Scientist: The target is YbeY, an endoribonuclease from Eubacteriales. Where does the nanobody sit?

Target sequence: MTVELWNQVPPNLSFHYRQLAQQVVQTACEAEQFPYAPEVSITLTDDAHIRELNRESRGIDAPTDVLSFPMVDYCRPADYTLLEENLEACINPDTEEVCLGDIVLSLERVRAQAEAYGHSVRREYAFLIAHSMLHLLGYDHMEEEERAVMEEHQRIIMHRLGIKR

Starting nanobody: QVQLQESGGGLVQAGGSLRLSCAASGSGFDLLDMTWYRQAPGKQREWVATMISDGVKFYASSVEGRFTLSRDNAKNTVYLQMNSLKPEDTAVYYCNLQERLLDYWGQGTQVTVSS

Co-folded model of the target and the binder:
Amino acid sequence: MTVELWNQVPPNLSFHYRQLAQQVVQTACEAEQFPYAPEVSITLTDDAHIRELNRESRGIDAPTDVLSFPMVDYCRPADYTLLEENLEACINPDTEEVCLGDIVLSLERVRAQAEAYGHSVRREYAFLIAHSMLHLLGYDHMEEEERAVMEEHQRIIMHRLGIKR
Amino acid sequence: QVQLQESGGGLVQAGGSLRLSCAASGSGFDLLDMTWYRQAPGKQREWVATMISDGVKFYASSVEGRFTLSRDNAKNTVYLQMNSLKPEDTAVYYCNLQERLLDYWGQGTQVTVSS
């Protein structure tokens, strides 16, 4: 498993945020029964940089808390059939790791949301990485039924991490 | 847990105004990001405007200067004031409220701008 973590801004985080990111990625993949070792890139940034990226990638000229850029295609959430059929295109031949994609996280949104919900910054950081991992595994929440499924899977990941609601 | 009800759509002449409302039920309304989208027949859903939970507002270039977001936390309601309406503004308008994990969508309200 490889979790590459890039700081576009000084993180100013008082917890072991690299180790926590690795724990979240591993836990999400285990909970979703991902059959390969994952490779994931995580960029820690601010509202200004993520707004620019959101405009370019989604056509939304506004900040958001997290952006996910999946590199694996799925027929359904956590259905690995297409990946298995196209594994050579997705796998690193030297490590046998599958590149799931990229996560971009605004630390300004993490701090604002932690304060607003009355949670630690550590908890909000883990929560948003777990959310983005579900996107990288083919989940979405554009429709009500998809939202309910994704909520349940998110809850399971957070419970396994020992990070309660 | 959040349920949304849009209202305020209708038929208006070009150059006219409408005010769309999105009423939310549930707690934590002031914590939500809110977005208006629109979808014209046969077109993809288009982003119109977003207010993040801090109250900072962002607009699509096609509506900036004509449309204004506002929020009434006491009524759990967000508004889209639409001025100087054009026929190309004709669409179904959707309210989206985002709790940090999940989106909540309304049913949409029709806006028709006649020449």
């Amino acid at each position: 498993m490889t979790v590459e973590l890039w700081n576009q801004v000084p993180p100013n985080l008082s917890f072991h945020y690299r180790q926590l990111a690795q724990q979240v990625v591993q836990t999400a993949c285990e909970a979703e029964q991902f059959p390969y070792a994952p490779e994931v890139s995580i960029t820690l940034t601010d509202d200004a940089h993520i707004r620019e990226l959101n405009r370019e990638s989604r056509g939304i000229d506004a900040p958001t808390d997290v952006l996910s850029f999946p590199m694996v295609d799925y027929c359904r959430p956590a259905d690995y059939t297409l990946l298995e059929e196209n594994l050579e295109a997705c796998i690193n031949p030297d490590t046998e790791e599958v590149c799931l994609g990229d996560i971009v996280l605004s630390l300004e949104r993490v701090r604002a949301q932690a304060e607003a919900y009355g949670h630690s910054v550590r908890r909000e950081y883990a929560f948003l990485i777990a959310h983005s991992m579900l996107h990288l595994l083919g989940y979405d929440h554009m429709e009500e039924e998809e939202r309910a499924v994704m909520e349940e899977h998110q809850r399971i990941i957070m419970h396994r991490l020992g990070i309660k609601r | 847990q959040v349920q949304l009800q849009e209202s305020g759509g209708g038929l208006v002449q070009a150059g006219g105004s409408l005010r769309l409302s999105c009423a939310a039920s549930g707690s934590g309304f002031d914590l939500l990001d809110m977005t208006w989208y629109r979808q014209a027949p046969g077109k993809q859903r288009e982003w119109v405007a977003t207010m993040i939970s801090d109250g900072v507002k962002f607009y699509a270039s096609s509506v900036e200067g004509r449309f204004t977001l506002s929020r009434d936390n006491a009524k759990n309601t967000v508004y889209l004031q639409m001025n100087s309406l054009k026929p190309e503004d004709t669409a179904v308008y959707y309210c989206n409220l985002q709790e940090r994990l999940l989106d909540y969508w309304g049913q949409g309200t029709q806006v028709t701008v006649s020449s």

Colleague: Across several helices and loops, including target residues Ile60 to Pro63, Tyr117, Phe127 and Arg147. The structures and binding changes are all computed, not measured in the lab. Numbering is sequential along each chain, with no antibody scheme.

Scientist: Take Leu31→Val + Arg100→Ala. Binder Leu31 rests on target Ala116 and Tyr117, while Arg100 lies against Gln113, Tyr117 and Phe127 and pairs with Glu124. How would you characterise the outcome?

Colleague: Greatly impaired binding is predicted, with no reliable pose. Both side chains shrink, probably giving up packing, and alanine cannot form a salt bridge.

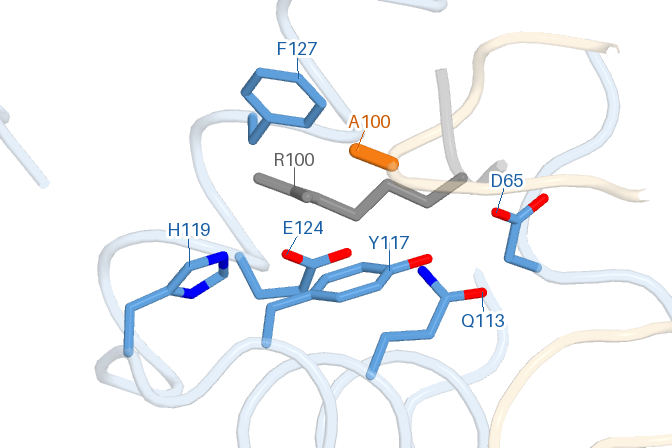
Arg100→Ala near target Tyr117, Glu124 and Phe127, with the old side chain gray, the new one orange and target residues blue. Throughout, dashed lines are the polar contacts of just the one model drawn; the text follows the consensus of the predictions, so the two can differ.

Scientist: What does Leu31→Phe + Arg100→Ser + Leu101→Pro do? Leu101, in CDR3, contacts target Phe127, His131 and Gln154.

Colleague: It impairs predicted binding, and the pose is uncertain. Serine lacks arginine's reach and proline constrains the backbone, so either could unsettle the loop.

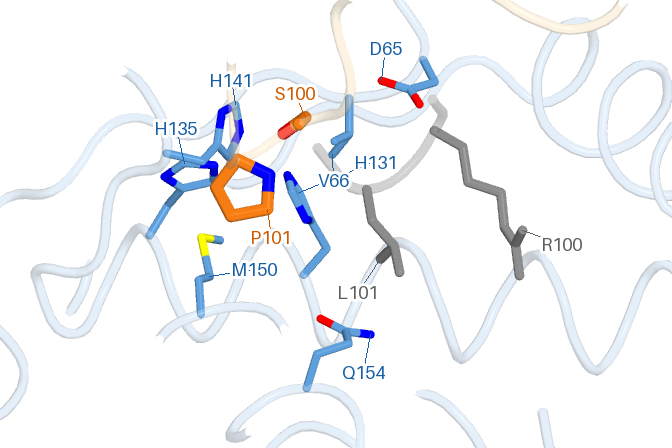
Arg100→Ser + Leu101→Pro overlaid on the earlier pose, near target Val66, His131 and His141.

Scientist: Glu99 leans on target Tyr117. Is Glu99→Trp + Leu101→Ile a stronger binder than the starting design?

Colleague: No, it is predicted to be about equivalent, so the start remains the current lead. Trp99 still meets Tyr117, and Ile101 keeps leucine's partners while adding target Glu151. A similar hydrophobic side chain seems to do the same job.

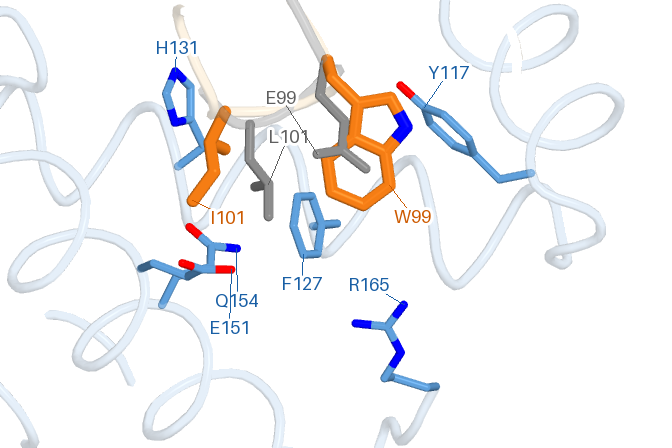
Leu101→Ile + Glu99→Trp near target Tyr117, Phe127 and His131.

Scientist: In Thr50→Trp + Asp103→His + Tyr104→Trp, the old residues touch target Ala62, hydrogen-bond to His141 and Arg147, and rest on Arg147, respectively. Is it a weaker or stronger partner?

Colleague: Much weaker, the prediction suggests, with no dependable placement. Tryptophan may be too large where threonine meets the target loop, though the other changes could contribute.

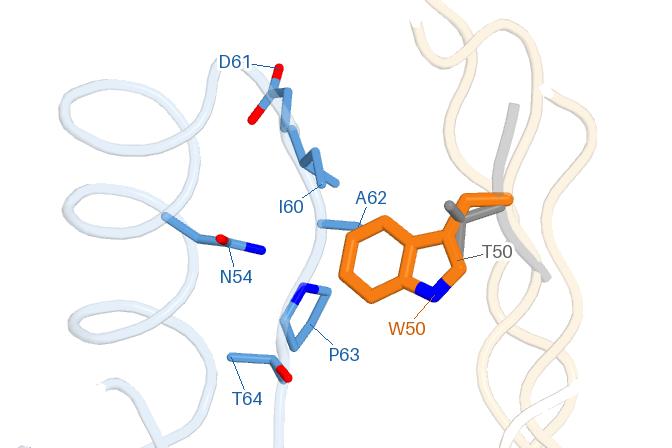
Thr50→Trp overlaid on the earlier pose, near target Ile60, Ala62 and Pro63.

Scientist: Consider Phe58→Leu + Leu101→Glu + Leu102→Ile + Asp103→Thr. Binder Phe58 covers target Arg51 and Asp61 to Pro63, and Leu102 lies along Arg147 and Glu151. What is the outcome?

Colleague: Severely impaired binding in the model, which finds no settled pose. Losing the flat ring at 58 could hurt, as could pushing a charge against target Phe127.

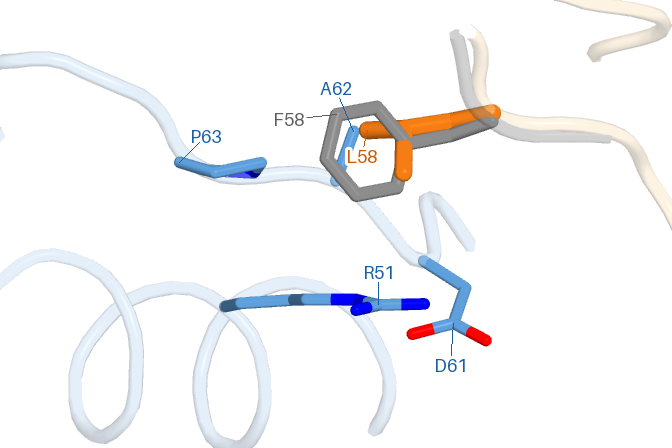
Phe58→Leu overlaid on the earlier pose, near target Arg51, Ala62 and Pro63.

Scientist: Explain the effect of Phe58→His + Leu102→Glu + Tyr104→Trp, at the contacts with target Pro63 and Arg147.

Colleague: It sharply impairs predicted binding, leaving the pose unresolved. Histidine is smaller and more polar than phenylalanine, and Glu102 might be repelled by target Glu151.

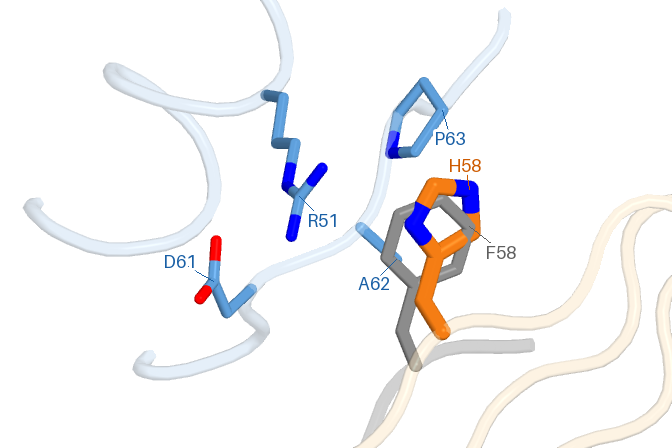
Phe58→His near target Arg51, Asp61 and Pro63.

Scientist: Is Phe58→Tyr + Gln98→Arg + Leu102→Ile stronger than the current lead? It revisits 58 and 102, plus Gln98, which has no lasting target contact.

Colleague: Yes, stronger by prediction, and it becomes the lead. Tyr58 retains target Arg51, Ala62 and Pro63, and Ile102 keeps leucine's partners. Target His141 now hydrogen-bonds to the binder's Leu101 backbone instead of Asp103. Arg98 approaches target Arg58, an unfavourable pairing of charges. Preserved packing and a resettled CDR3 may explain the gain, but no single change can be credited.

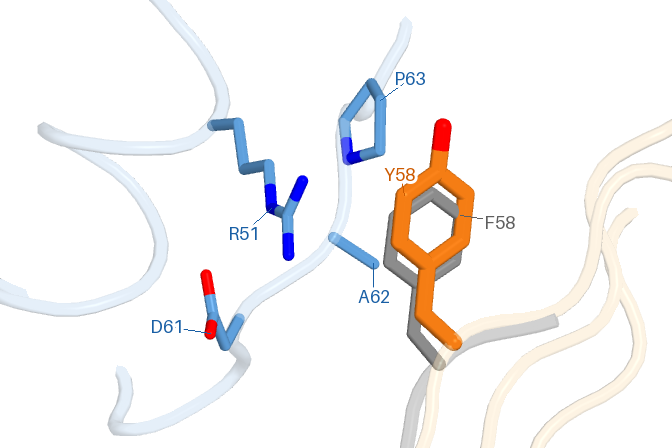
Phe58→Tyr near target Arg51, Ala62 and Pro63.

Scientist: Leu31 sits on target Ala116 and Tyr117, and Glu99 now only grazes Tyr117. Is Leu31→Tyr + Glu99→Gln weaker or stronger?

Colleague: Stronger, it appears from the model, so both changes carry forward. Tyr31 has no steady partner and Gln99 remains marginal. Binder Leu101 gains target Phe127 but leaves Val66, and Arg100 loses its salt bridge to Glu124. These contacts don't clearly explain the gain.

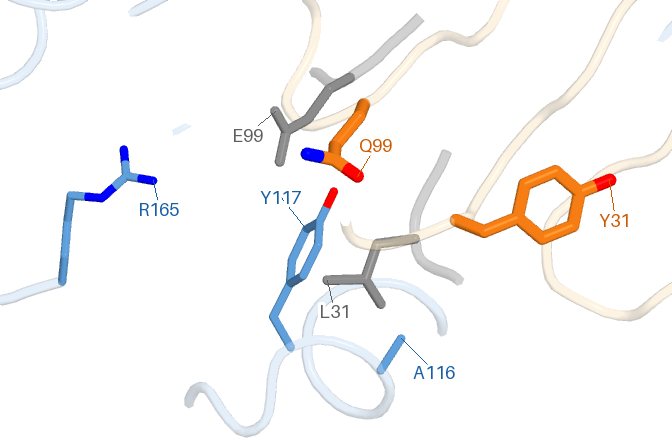
Leu31→Tyr + Glu99→Gln near target Ala116, Tyr117 and Arg165.

Scientist: How does Leu32→Gln + Tyr58→Ile + Ile102→Leu fare? The old residues touch target Tyr117, Pro63 and Arg147, respectively.

Colleague: Predicted binding is greatly impaired, without a trustworthy pose. Leucine at 102 was compatible with the starting interface, so suspicion falls more on the lost ring or the polar residue at 32.

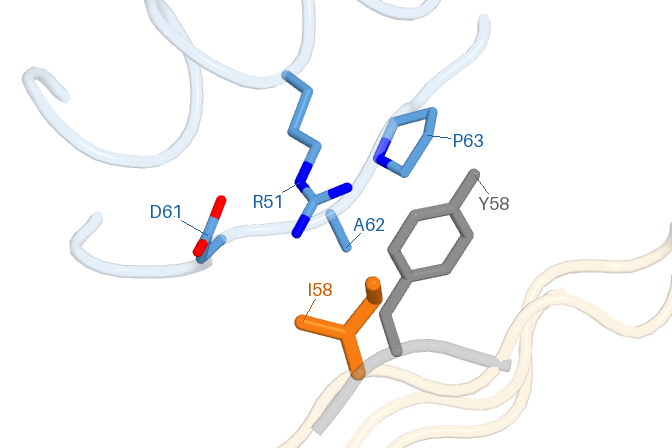
Tyr58→Ile near target Arg51, Ala62 and Pro63.

Scientist: What does Ile52→Leu + Arg98→Asp + Arg100→His do? Ile52 touches target Pro63. In this lead, Arg98 pairs with target Asp65 despite nearby Arg58, and Arg100 lies on Tyr117 and Phe127.

Colleague: It strongly impairs modelled binding. Leu52 adds target Arg109, and Asp98 pairs with Arg58. His100 leaves Tyr117 for Asp65, Leu128, His131 and His141, while binder Leu101 loses Phe127 and Leu128. Histidine seems to take over leucine's place, a shift the new polar contacts apparently cannot repay.

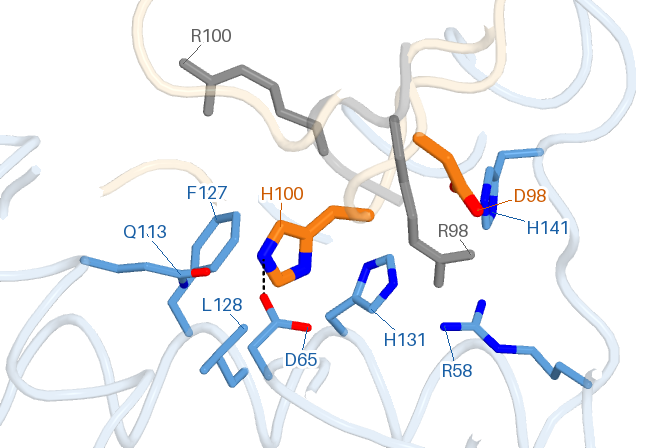
Arg100→His + Arg98→Asp near target Arg58, Asp65 and His131, with the old binder overlaid on the new pose.

Scientist: Asp54 forms a salt bridge with target Arg109, Arg100 holds Tyr117, and Tyr104 skims Arg147. Does Asp54→Asn + Arg100→Asn + Tyr104→Arg bind more strongly than the lead?

Colleague: No, it is predicted to be weaker. Asn54 loses the bridge, Asn100 only brushes Tyr117 and Phe127, and Arg104 brings positive charge near Arg147. Binder Asp33 picks up Arg109, apparently without making up the loss.

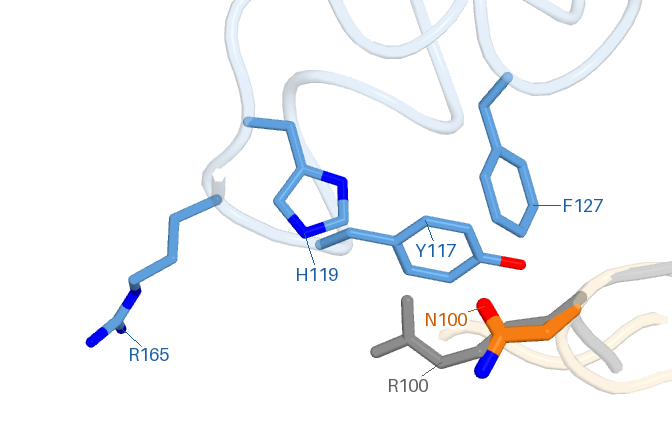
Arg100→Asn near target Tyr117, Phe127 and Arg165.

Scientist: Asp54→Tyr + Tyr58→Met + Arg100→Trp + Ile102→Tyr alters the contacts with target Arg109, Pro63, Tyr117 and Glu151. Weaker or stronger?

Colleague: Far weaker, by prediction, with no convincing pose. It removes a salt bridge and the ring at 58, and the bulky aromatics may crowd CDR3.

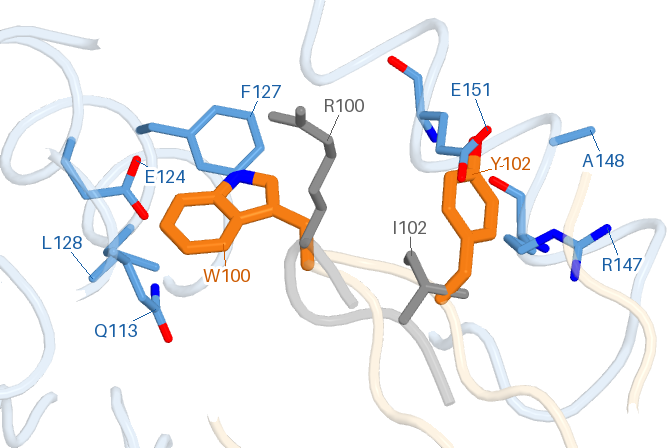
Arg100→Trp + Ile102→Tyr overlaid on the earlier pose, near target Phe127, Arg147 and Glu151.

Scientist: Characterise Tyr31→Thr + Leu32→Asn + Ile52→Leu + Ser53→Asn. Tyr31 has no stable partner, Leu32 touches target Tyr117, Ile52 touches Pro63, and Ser53 hydrogen-bonds to Arg109.

Colleague: Improved binding is predicted, making this the current lead. Thr31 reaches target Ala116, and Leu52 spans Pro63 and Arg109. Asn32 loses contact, while Asn53 lightly touches the helix from Arg109 to Ala116. The added packing may outweigh the losses, though Leu52 also appeared in a design that fared poorly.

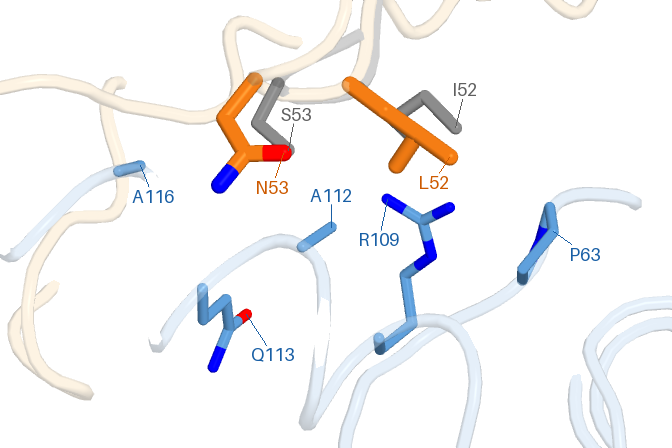
Ile52→Leu + Ser53→Asn near target Pro63, Arg109 and Ala112.

Scientist: What about Leu52→Met + Tyr58→Trp + Ile102→Leu + Asp103→Lys? Leu52 and Tyr58 share target Pro63, Ile102 lies on Arg147, and Asp103 has a backbone hydrogen bond with it.

Colleague: It greatly impairs predicted binding, and no clear pose emerges. Tryptophan may be oversized at 58, and Lys103 would put positive charge beside target Arg147.

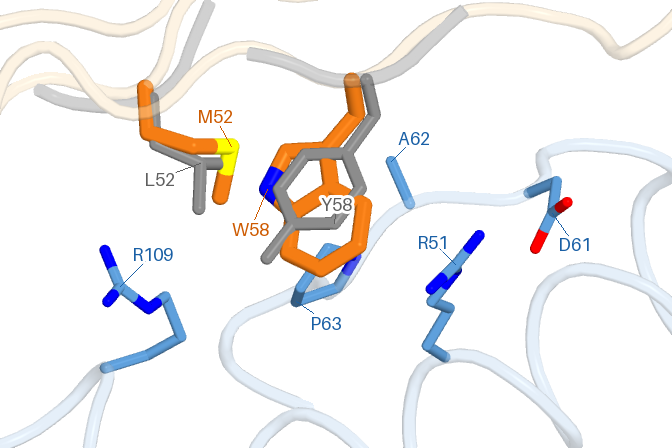
Tyr58→Trp + Leu52→Met near target Arg51, Pro63 and Arg109.

Scientist: Phe29 and Met34, in CDR1, have no consistent target contact, and Gln99 just brushes target Tyr117. Is Phe29→Val + Met34→Thr + Gln99→Glu stronger than the lead?

Colleague: Yes, stronger in the model, and it takes over as lead. The changed residues gain no contacts, but binder Asn32 now hydrogen-bonds to target Tyr117, and Asn53 to the Ala112 backbone. The effect may be indirect, with smaller residues letting the loops settle differently.

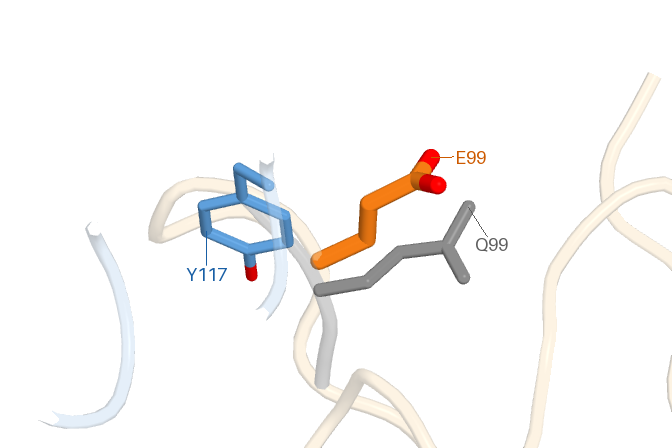
Gln99→Glu beside target Tyr117.

Scientist: Neither Gly28 nor Lys57 steadily touches the target. Is Gly28→Asp + Lys57→Thr a weaker or stronger partner?

Colleague: Apparently neither, going by the prediction, so the lead stays. The replacements also make no lasting contact, which probably explains why they matter little.

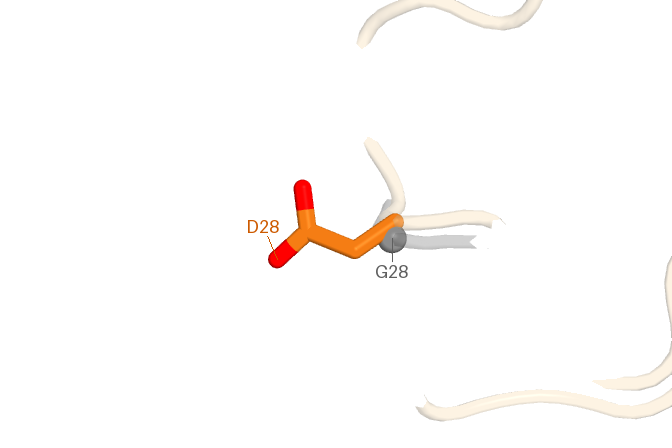
Gly28→Asp, with no target residue close enough to be drawn.

Scientist: Tyr58→Leu + Arg100→Tyr replaces the ring on target Pro63 and the arginine on Tyr117 and Phe127. What is the outcome?

Colleague: Heavily impaired binding is predicted, with the pose in doubt. Leucine offers no flat face, and tyrosine lacks arginine's flexibility and charge. Either could be responsible.

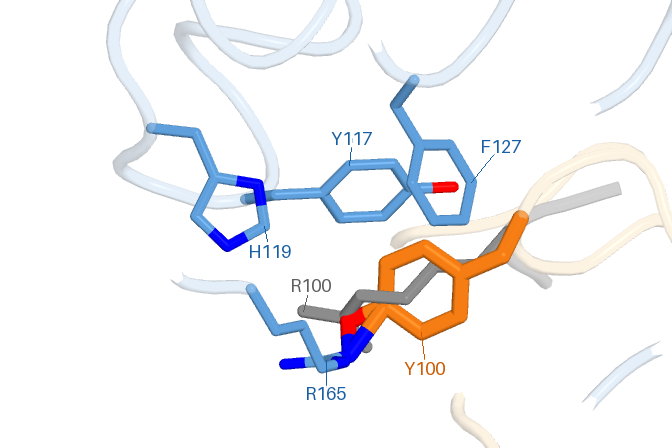
Arg100→Tyr near target Tyr117, His119 and Phe127.

Scientist: Explain what Asp54→Glu + Tyr58→Ile + Leu101→Asn does. Asp54 pairs with target Arg109, Tyr58 covers Pro63, and Leu101 nestles against Phe127, Leu128 and His131.

Colleague: It impairs predicted binding by a wide margin, giving no secure pose. Glutamate keeps the charge, so the likelier causes are the missing ring and a polar amide in a largely hydrophobic spot.

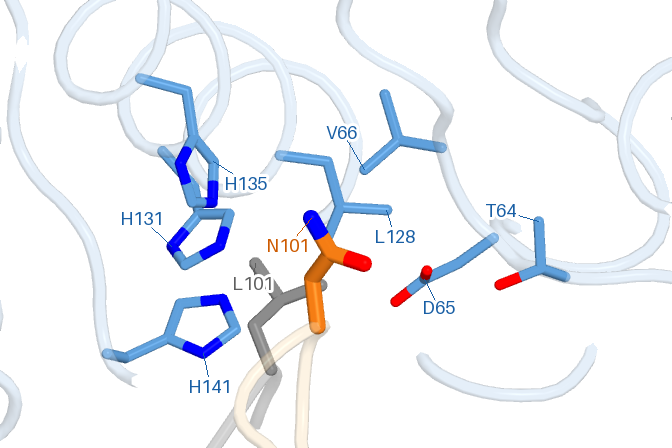
Leu101→Asn near target Val66, Leu128 and His131.

Scientist: Which design is best overall?

Colleague: The one completed by Phe29→Val + Met34→Thr + Gln99→Glu. It also carries Thr31, Asn32, Leu52, Asn53, Tyr58, Arg98 and Ile102. Its interface is modelled with confidence, and its predicted binding is far better than the start's.

Final sequence: QVQLQESGGGLVQAGGSLRLSCAASGSGVDTNDTTWYRQAPGKQREWVATMLNDGVKYYASSVEGRFTLSRDNAKNTVYLQMNSLKPEDTAVYYCNLRERLIDYWGQGTQVTVSS

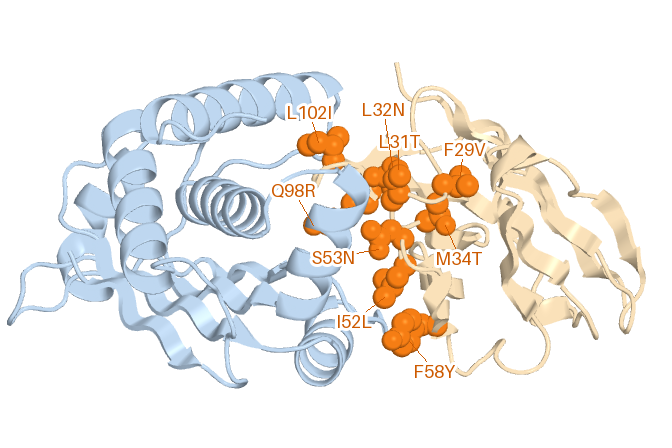
The whole final complex, with the target pale blue, the binder pale orange and side chains that differ from the start as orange spheres.

Scientist: So what does this target want from a binder?

Colleague: In CDR3, the predictions favour arginine at 100 against target Tyr117 and Phe127, and leucine or isoleucine at 101 against Phe127 and His131. Isoleucine at 102 and aspartate at 103 suit the region around target Arg147, while binder Arg98 pairs with Asp65.

Over the target loop from Ile60 to Pro63, they favour tyrosine or phenylalanine at 58, supported by binder Trp47, Thr50 and Leu52. Binder Asp54 supplies a negative charge for target Arg109, and the asparagines at 32 and 53 add hydrogen bonds. Positions 28, 57 and 99 look tolerant.

The predictions argue against replacing Arg100, putting anything but phenylalanine or tyrosine at 58, placing polar residues or proline at 101, and adding positive charge near target Arg147. Because the changes came in groups, these are recurring patterns rather than isolated effects.